The starting design is a 92-residue minibinder set against a ketosteroid isomerase-like protein from Actinomycetes.

Target: MAERPEDVAPVFADRFNSGDPAAVAELYEEGAVFVPSPGTPLTGADAHAANARFMALGLPIKVAPRHVYTSGDLALLIVDWVIEGEAAEGPVRVEGTATDVARRGPDGRWRYVLDNPSGTAASGA

Starting binder: SAFRAFARQVARELNEIAAELARLKDEEPLRRVNDRRRRLARAFPGLDPDEPNPNPGRPTYTIPASDIDWPQFVHLDEAVVLIREMLAYLRQ

Backbone model:
Amino acid sequence: MAERPEDVAPVFADRFNSGDPAAVAELYEEGAVFVPSPGTPLTGADAHAANARFMALGLPIKVAPRHVYTSGDLALLIVDWVIEGEAAEGPVRVEGTATDVARRGPDGRWRYVLDNPSGTAASGA
Amino acid sequence: SAFRAFARQVARELNEIAAELARLKDEEPLRRVNDRRRRLARAFPGLDPDEPNPNPGRPTYTIPASDIDWPQFVHLDEAVVLIREMLAYLRQ
Repeated sequence: MAERPEDVAPVFADRFNSGDPAAVAELYEEGAVFVPSPGTPLTGADAHAANARFMALGLPIKVAPRHVYTSGDLALLIVDWVIEGEAAEGPVRVEGTATDVARRGPDGRWRYVLDNPSGTAASGA
Repeated sequence: SAFRAFARQVARELNEIAAELARLKDEEPLRRVNDRRRRLARAFPGLDPDEPNPNPGRPTYTIPASDIDWPQFVHLDEAVVLIREMLAYLRQ
């Protein structure tokens, strides 16, 4: 689990790359929002399923936290990320800059409240 | 877009697998692949899998996350998984 807000994305990447959806799900608060594309917020089972579909591509993710802005128990995470590798269809790379929110829980550990991989991207650009 | 270009390549790969399964008269896997081909075609209206890529080699697709349409991605993801399964099956 993430002991500091800047650890959230690297811990996510390690668990994502392990291919264990339950381990990834532990990094999210109950009720956390996942936005798989601009304007499409999901919660609960839908959010979990969407995250698992990205993992099912079987390609590793790399993350590079650009900025982490902490105010009390809330942190805004600006994170550059890349999923890339060799798919059966050829080399593929998916990339973005996420704008995520994490919160420190009573156990002192930080979890996603909102996971927005598309950042500031407009819908249907 | 890079997203549509990748979808076109996925559709092409499914077509090639379908052709090979048909040559082998391998009916059950062919039915699965053809069902996926139909679903992908409906998800991407006007997608022509025979349209040449601008780069005719095996292109690298850089897809900004903002280009992804979630309903289309669901069908594309399922096609990619099936392609992987079928290529493994055919290599036995």

The binder's third helix lies across the target helix carrying Arg53, Phe54 and Leu57. Its strand pairs with the target backbone from Pro91 to Glu95, and its first helix meets target loop residue Glu89.

All structures and outcomes here are computed, not measured. Each mutant changes one binder residue in the template, meaning the best design so far.

## Phe73Ile

Q: Phe73, in the binder's third helix, rests on target Phe54 and Leu57. In the model, does Phe73Ile tighten or loosen the complex?

A: It loosens the modelled complex, and no reliable placement emerges. Isoleucine probably cannot cover these hydrophobic residues as a flat ring does.

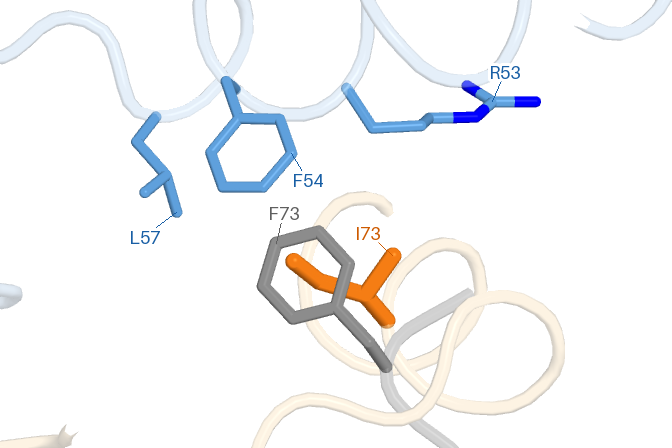
Phe73Ile beside target Arg53, Phe54 and Leu57, with the old side chain gray, the new one orange and the target blue. Each close-up shows one of several predicted models, with close polar atoms joined by dashes; some don't hold up in repeat predictions, and the text doesn't count them.

## Trp70Val

Q: On the same helix, Trp70 touches target Pro36, Ala50, Arg53 and Phe54. Trp70Val would impair recognition. True?

A: True, predicted recognition suffers. The binder's position becomes uncertain, perhaps because valine is too small to span this patch.

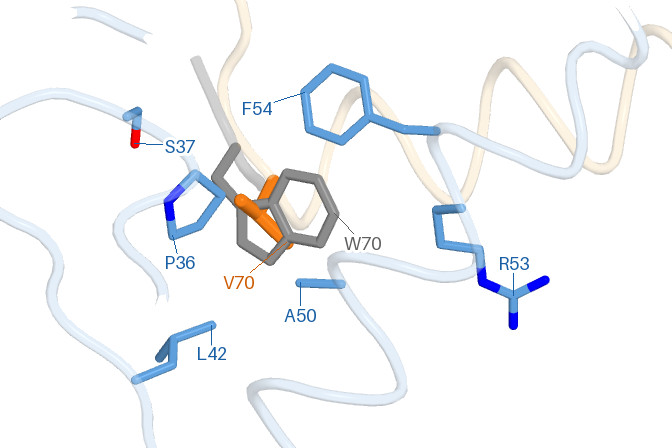
Trp70Val among target Pro36, Ala50, Arg53 and Phe54.

## Glu78Gln

Q: Glu78, also in the third helix, forms a salt bridge with target Arg53. So if I introduce Glu78Gln, does binding go down?

A: Yes, predicted binding drops, leaving no trustworthy arrangement. Glutamine is similar in size but neutral, which suggests the charge matters.

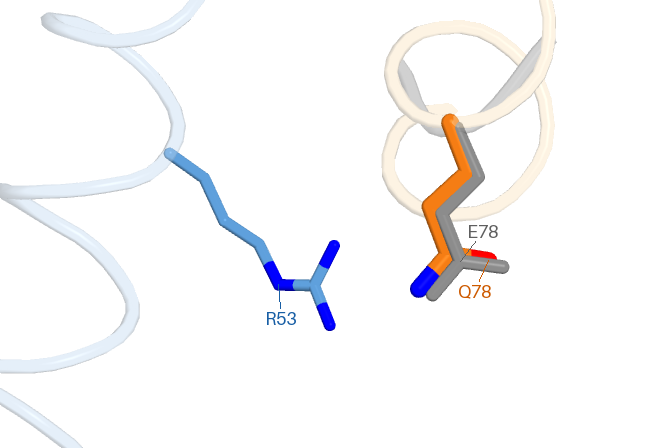
Glu78Gln overlaid on the template's pose near target Arg53.

## Val74Asp

Q: One turn back, Val74 leans on target Arg53. Does Val74Asp tighten or loosen the modelled complex?

A: It loosens it, and the model settles on no clear fit. Despite arginine's positive charge, this spot may prefer nonpolar contact with its carbon chain.

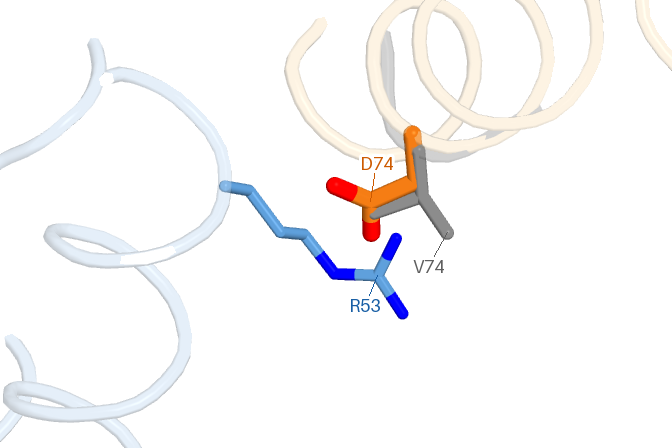
Val74Asp overlaid on the template's pose beside target Arg53.

## Phe73Ala

Q: Phe73Ala, which removes the ring lying against target Phe54 and Leu57, would impair recognition. True?

A: True, computed recognition is impaired, and the docking is unresolved. As with isoleucine, lost hydrophobic coverage is the likely cause.

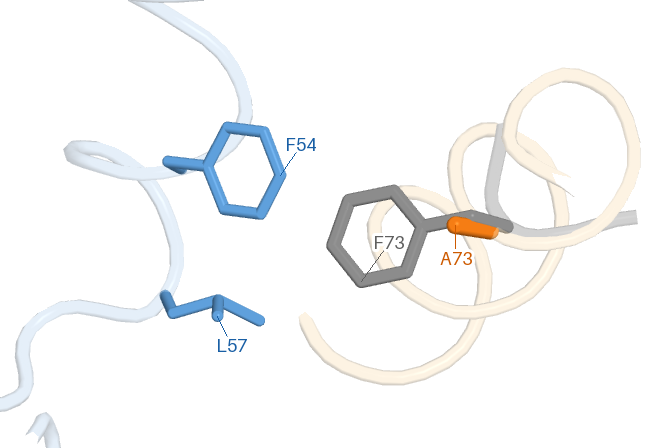
Phe73Ala overlaid on the template's pose by target Phe54 and Leu57.

## Trp70Tyr

Q: Trp70 spans target Pro36, Ala50, Arg53 and Phe54. If I introduce Trp70Tyr, does binding go down?

A: No, predicted binding rises sharply, and this mutant becomes the template. Tyr70 trades target Phe54 for Leu42, keeps the other contacts and adds a backbone hydrogen bond with target Ser37. A slimmer ring with a polar tip seems to suit the space between the target's loop and helix.

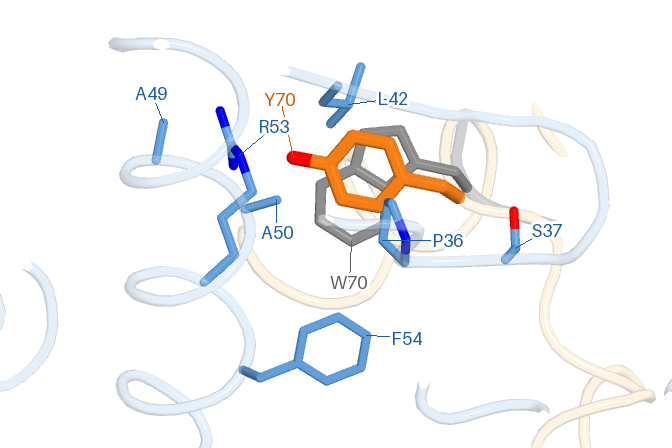
Trp70Tyr among target Pro36, Ser37, Leu42, Ala50, Arg53 and Phe54.

## Val10Ser

Q: Val10, in the first helix, touches target Glu89. Does Val10Ser tighten or loosen the complex?

A: Neither; the modelled complex fares about the same, so valine stays. Ser10 hydrogen-bonds to target Glu89 and binder Phe6 reaches target Ala87, without evident benefit.

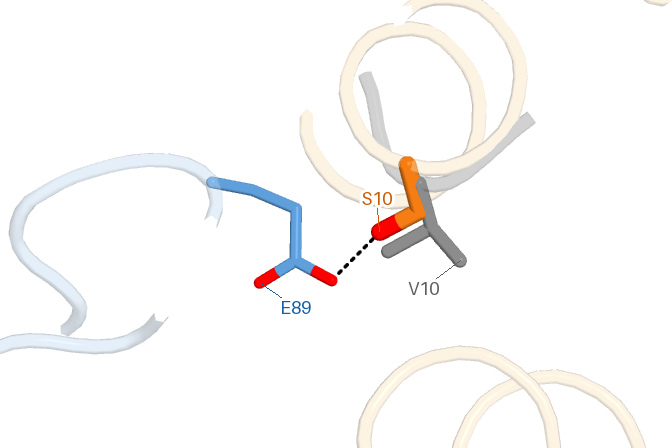
Val10Ser next to target Glu89.

## Asp77Val

Q: Asp77, in the third helix, lies against target Arg53 and forms a salt bridge with it. Asp77Val would impair recognition. True?

A: Not true; predicted recognition improves greatly, and the change joins the template. Val77 contacts target Arg53 and Leu57, while binder Ile68 gains target Phe54. Extending the hydrophobic face apparently outweighs the lost bridge, perhaps because binder Glu78 already offers the arginine a countercharge.

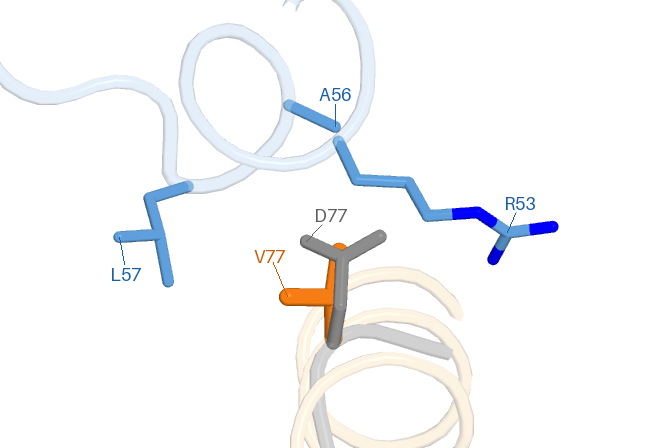
Asp77Val facing target Arg53, Ala56 and Leu57.

## Ala65Arg

Q: Binder loop residue Ala65 nestles against target Trp81 and Ser118, with a backbone hydrogen bond to target Glu95. If I introduce Ala65Arg, does binding go down?

A: Yes, predicted binding drops steeply. Arginine keeps those contacts and adds target Phe54, Pro117 and a hydrogen bond to the Pro36 backbone, but binder Tyr70 loses target Leu42. Fitting a bulky, charged group here may cost more than the extra contacts return.

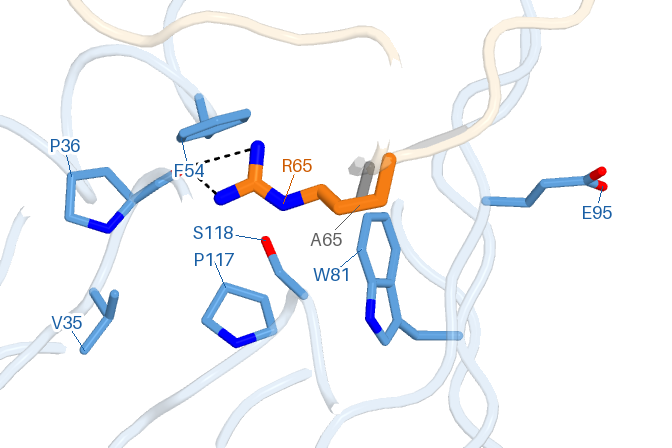
Ala65Arg amid target Pro36, Phe54, Trp81, Glu95, Pro117 and Ser118.

## Phe6His

Q: Phe6, in the first helix, sits against target Glu89 and Val92. Does Phe6His tighten or loosen the complex?

A: It loosens the modelled complex severely, with no dependable binding geometry. The smaller, more polar ring is probably a poor partner for target Val92.

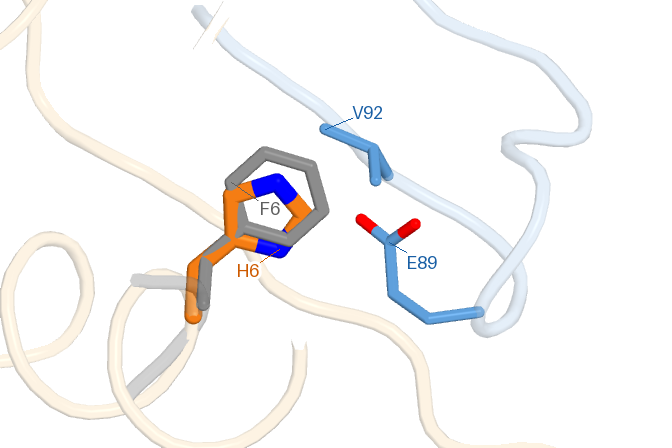
Phe6His beside target Glu89 and Val92.

## Phe73Leu

Q: Phe73 now touches target Arg53, Phe54 and Leu57. Phe73Leu would impair recognition. True?

A: True, predicted recognition declines. Leu73 retains only target Phe54, while at target Glu89, binder Ile83 gains contact and Phe6 loses it. Hydrophobicity alone seems insufficient without the ring's reach.

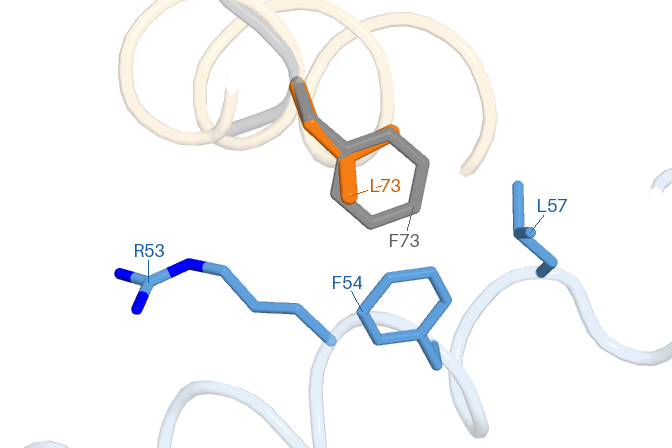
Phe73Leu against target Arg53, Phe54 and Leu57.

## Val10Ser on the current template

Q: Val10 still touches target Glu89, but the template now carries Val77. If I introduce Val10Ser here, does binding go down?

A: No, predicted binding goes up, and serine is carried forward. Ser10 again hydrogen-bonds to target Glu89, and binder Phe6 reaches target Ala87. Along the binder's strand, Tyr61 gains target Val92 and Thr62 loses target Arg93. The hydrogen bond may pay off only once Val77 seats the third helix, though the contacts do not establish that.

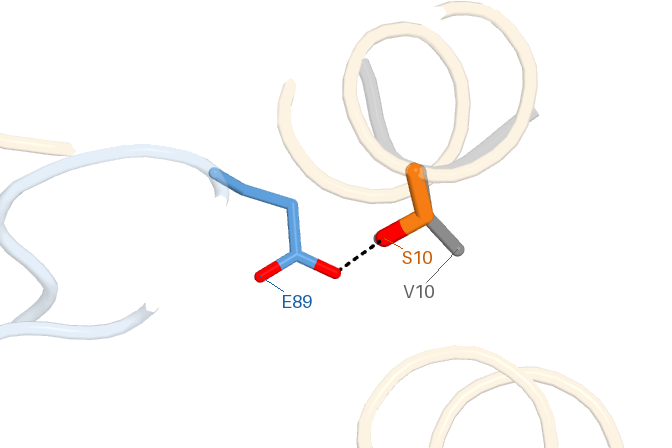
Val10Ser alongside target Glu89.

## Gln9Lys

Q: Neighboring Gln9 also meets target Glu89. Does Gln9Lys tighten or loosen the complex?

A: Neither; modelled binding is essentially unchanged, so Gln9 stays. Lys9 touches target Glu89, as does binder Ile83, but the opposite charges form no salt bridge.

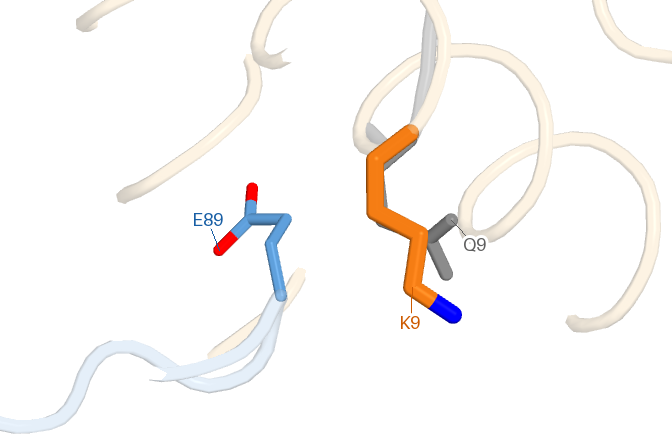
Gln9Lys near target Glu89.

## Pro59Trp

Q: Binder loop residue Pro59 only grazes target Pro91. Pro59Trp would impair recognition. True?

A: Not true; predicted recognition stays about steady, and the template stands. Tryptophan hardly reaches the target either, so its bulk likely goes unused.

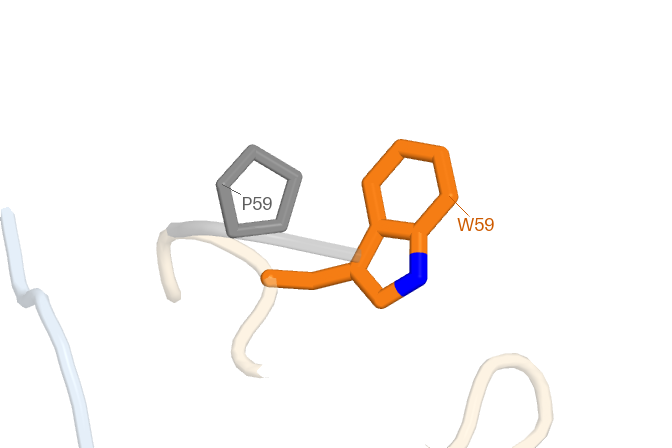
Pro59Trp, with no target residue near enough to draw.

## Asp69Ser

Q: Asp69, just before the third helix, brushes target Ser37. If I introduce Asp69Ser, does binding go down?

A: No, computed binding roughly holds, and the change is not kept. Serine's contact is equally faint, suggesting a peripheral position.

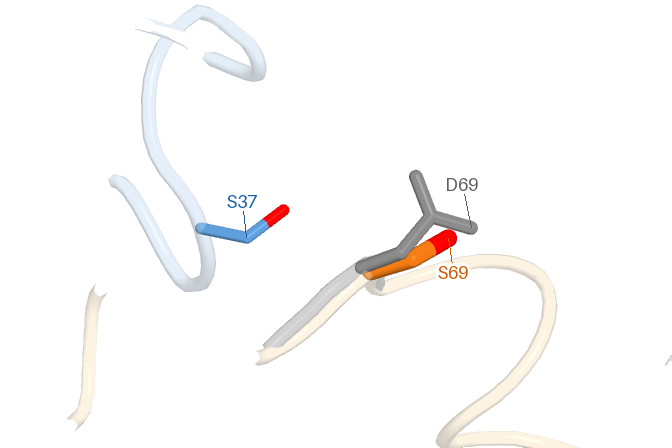
Asp69Ser near target Ser37.

## Ala65Ser

Q: Ala65 adjoins target Trp81 and Ser118 and bonds to the target's Glu95 backbone. Does Ala65Ser tighten or loosen the complex?

A: Neither; the prediction is much the same, so alanine remains. Serine adds hydrogen bonds to target Ser118 and the Glu95 backbone, which may merely repay the cost of stripping water from its hydroxyl.

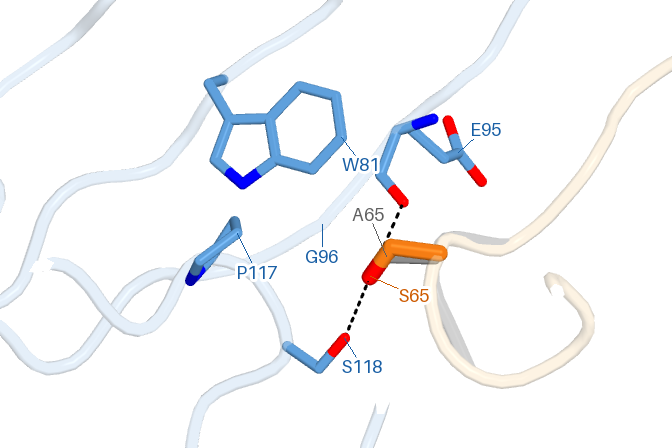
Ala65Ser among target Trp81, Glu95 and Ser118.

## Ile68Thr

Q: Binder loop residue Ile68 presses on target Phe54. Ile68Thr would impair recognition. True?

A: True, predicted recognition is badly impaired, and the binder cannot be placed reliably. Shorter, polar threonine probably covers that aromatic ring poorly.

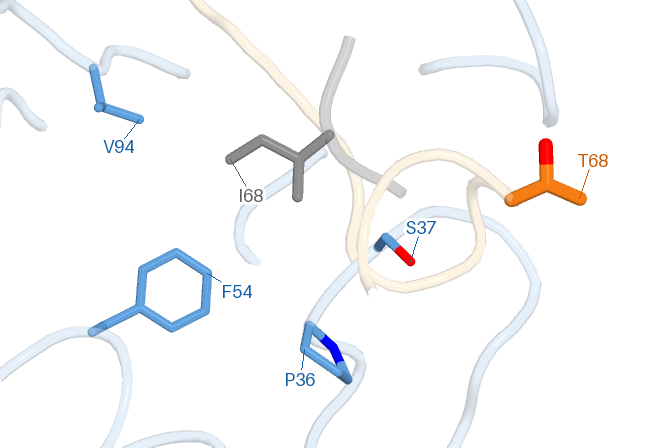
Ile68Thr overlaid on the template's pose near target Pro36, Ser37, Phe54 and Val94.

## Phe6Trp

Q: Phe6 now contacts target Ala87, Glu89 and Val92. If I introduce Phe6Trp, does binding go down?

A: Yes, predicted binding drops. Trp6 exchanges target Ala87 for Leu57 and hydrogen-bonds to target Glu89, while binder Ile83 gains target Ala88. These contacts do not explain the loss, though the histidine result also suggests a site fitted to phenylalanine.

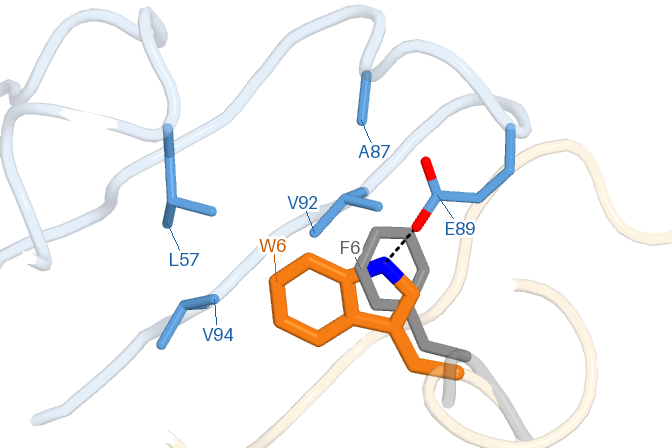
Phe6Trp among target Leu57, Ala87, Glu89 and Val92.

## What this target wants

The best design is Val10Ser+Trp70Tyr+Asp77Val, predicted to bind far better than the start, with a confidently modelled interface.

Its sequence: SAFRAFARQSARELNEIAAELARLKDEEPLRRVNDRRRRLARAFPGLDPDEPNPNPGRPTYTIPASDIDYPQFVHLVEAVVLIREMLAYLRQ

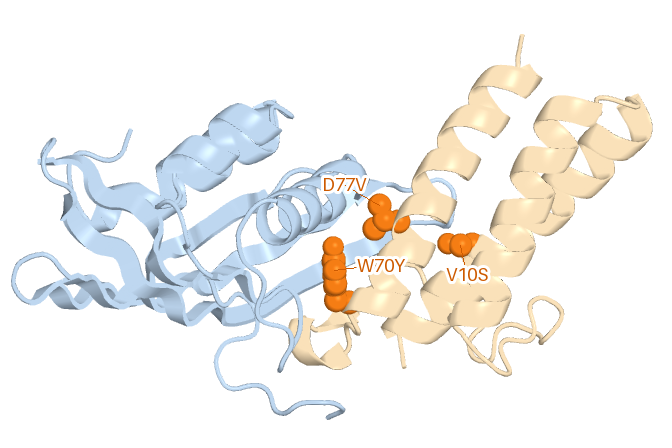
The final complex, with the target pale blue, the binder pale orange and side chains that differ from the start as orange spheres.

The predictions favor a largely hydrophobic face over target Arg53, Phe54 and Leu57. On the binder, that means isoleucine at 68, phenylalanine at 73 and valines at 74 and 77, with tyrosine at 70 reaching the neighboring target loop. Charge needs careful placement: around the same target arginine, an acid is favored at binder position 78, but valine beats aspartate at 74 and 77.

Binder residues 61, 63 and 65 supply backbone pairing, and 65 does best small, as alanine or serine. At the target's Glu89 loop, the models favor binder Phe6 and, with Val77 present, Ser10. The changes tried at 9, 59 and 69 make little difference.

The predictions argue against losing the rings at 70 and 73, or placing threonine at 68, arginine at 65, or histidine or tryptophan at 6, even where the substitute makes new contacts.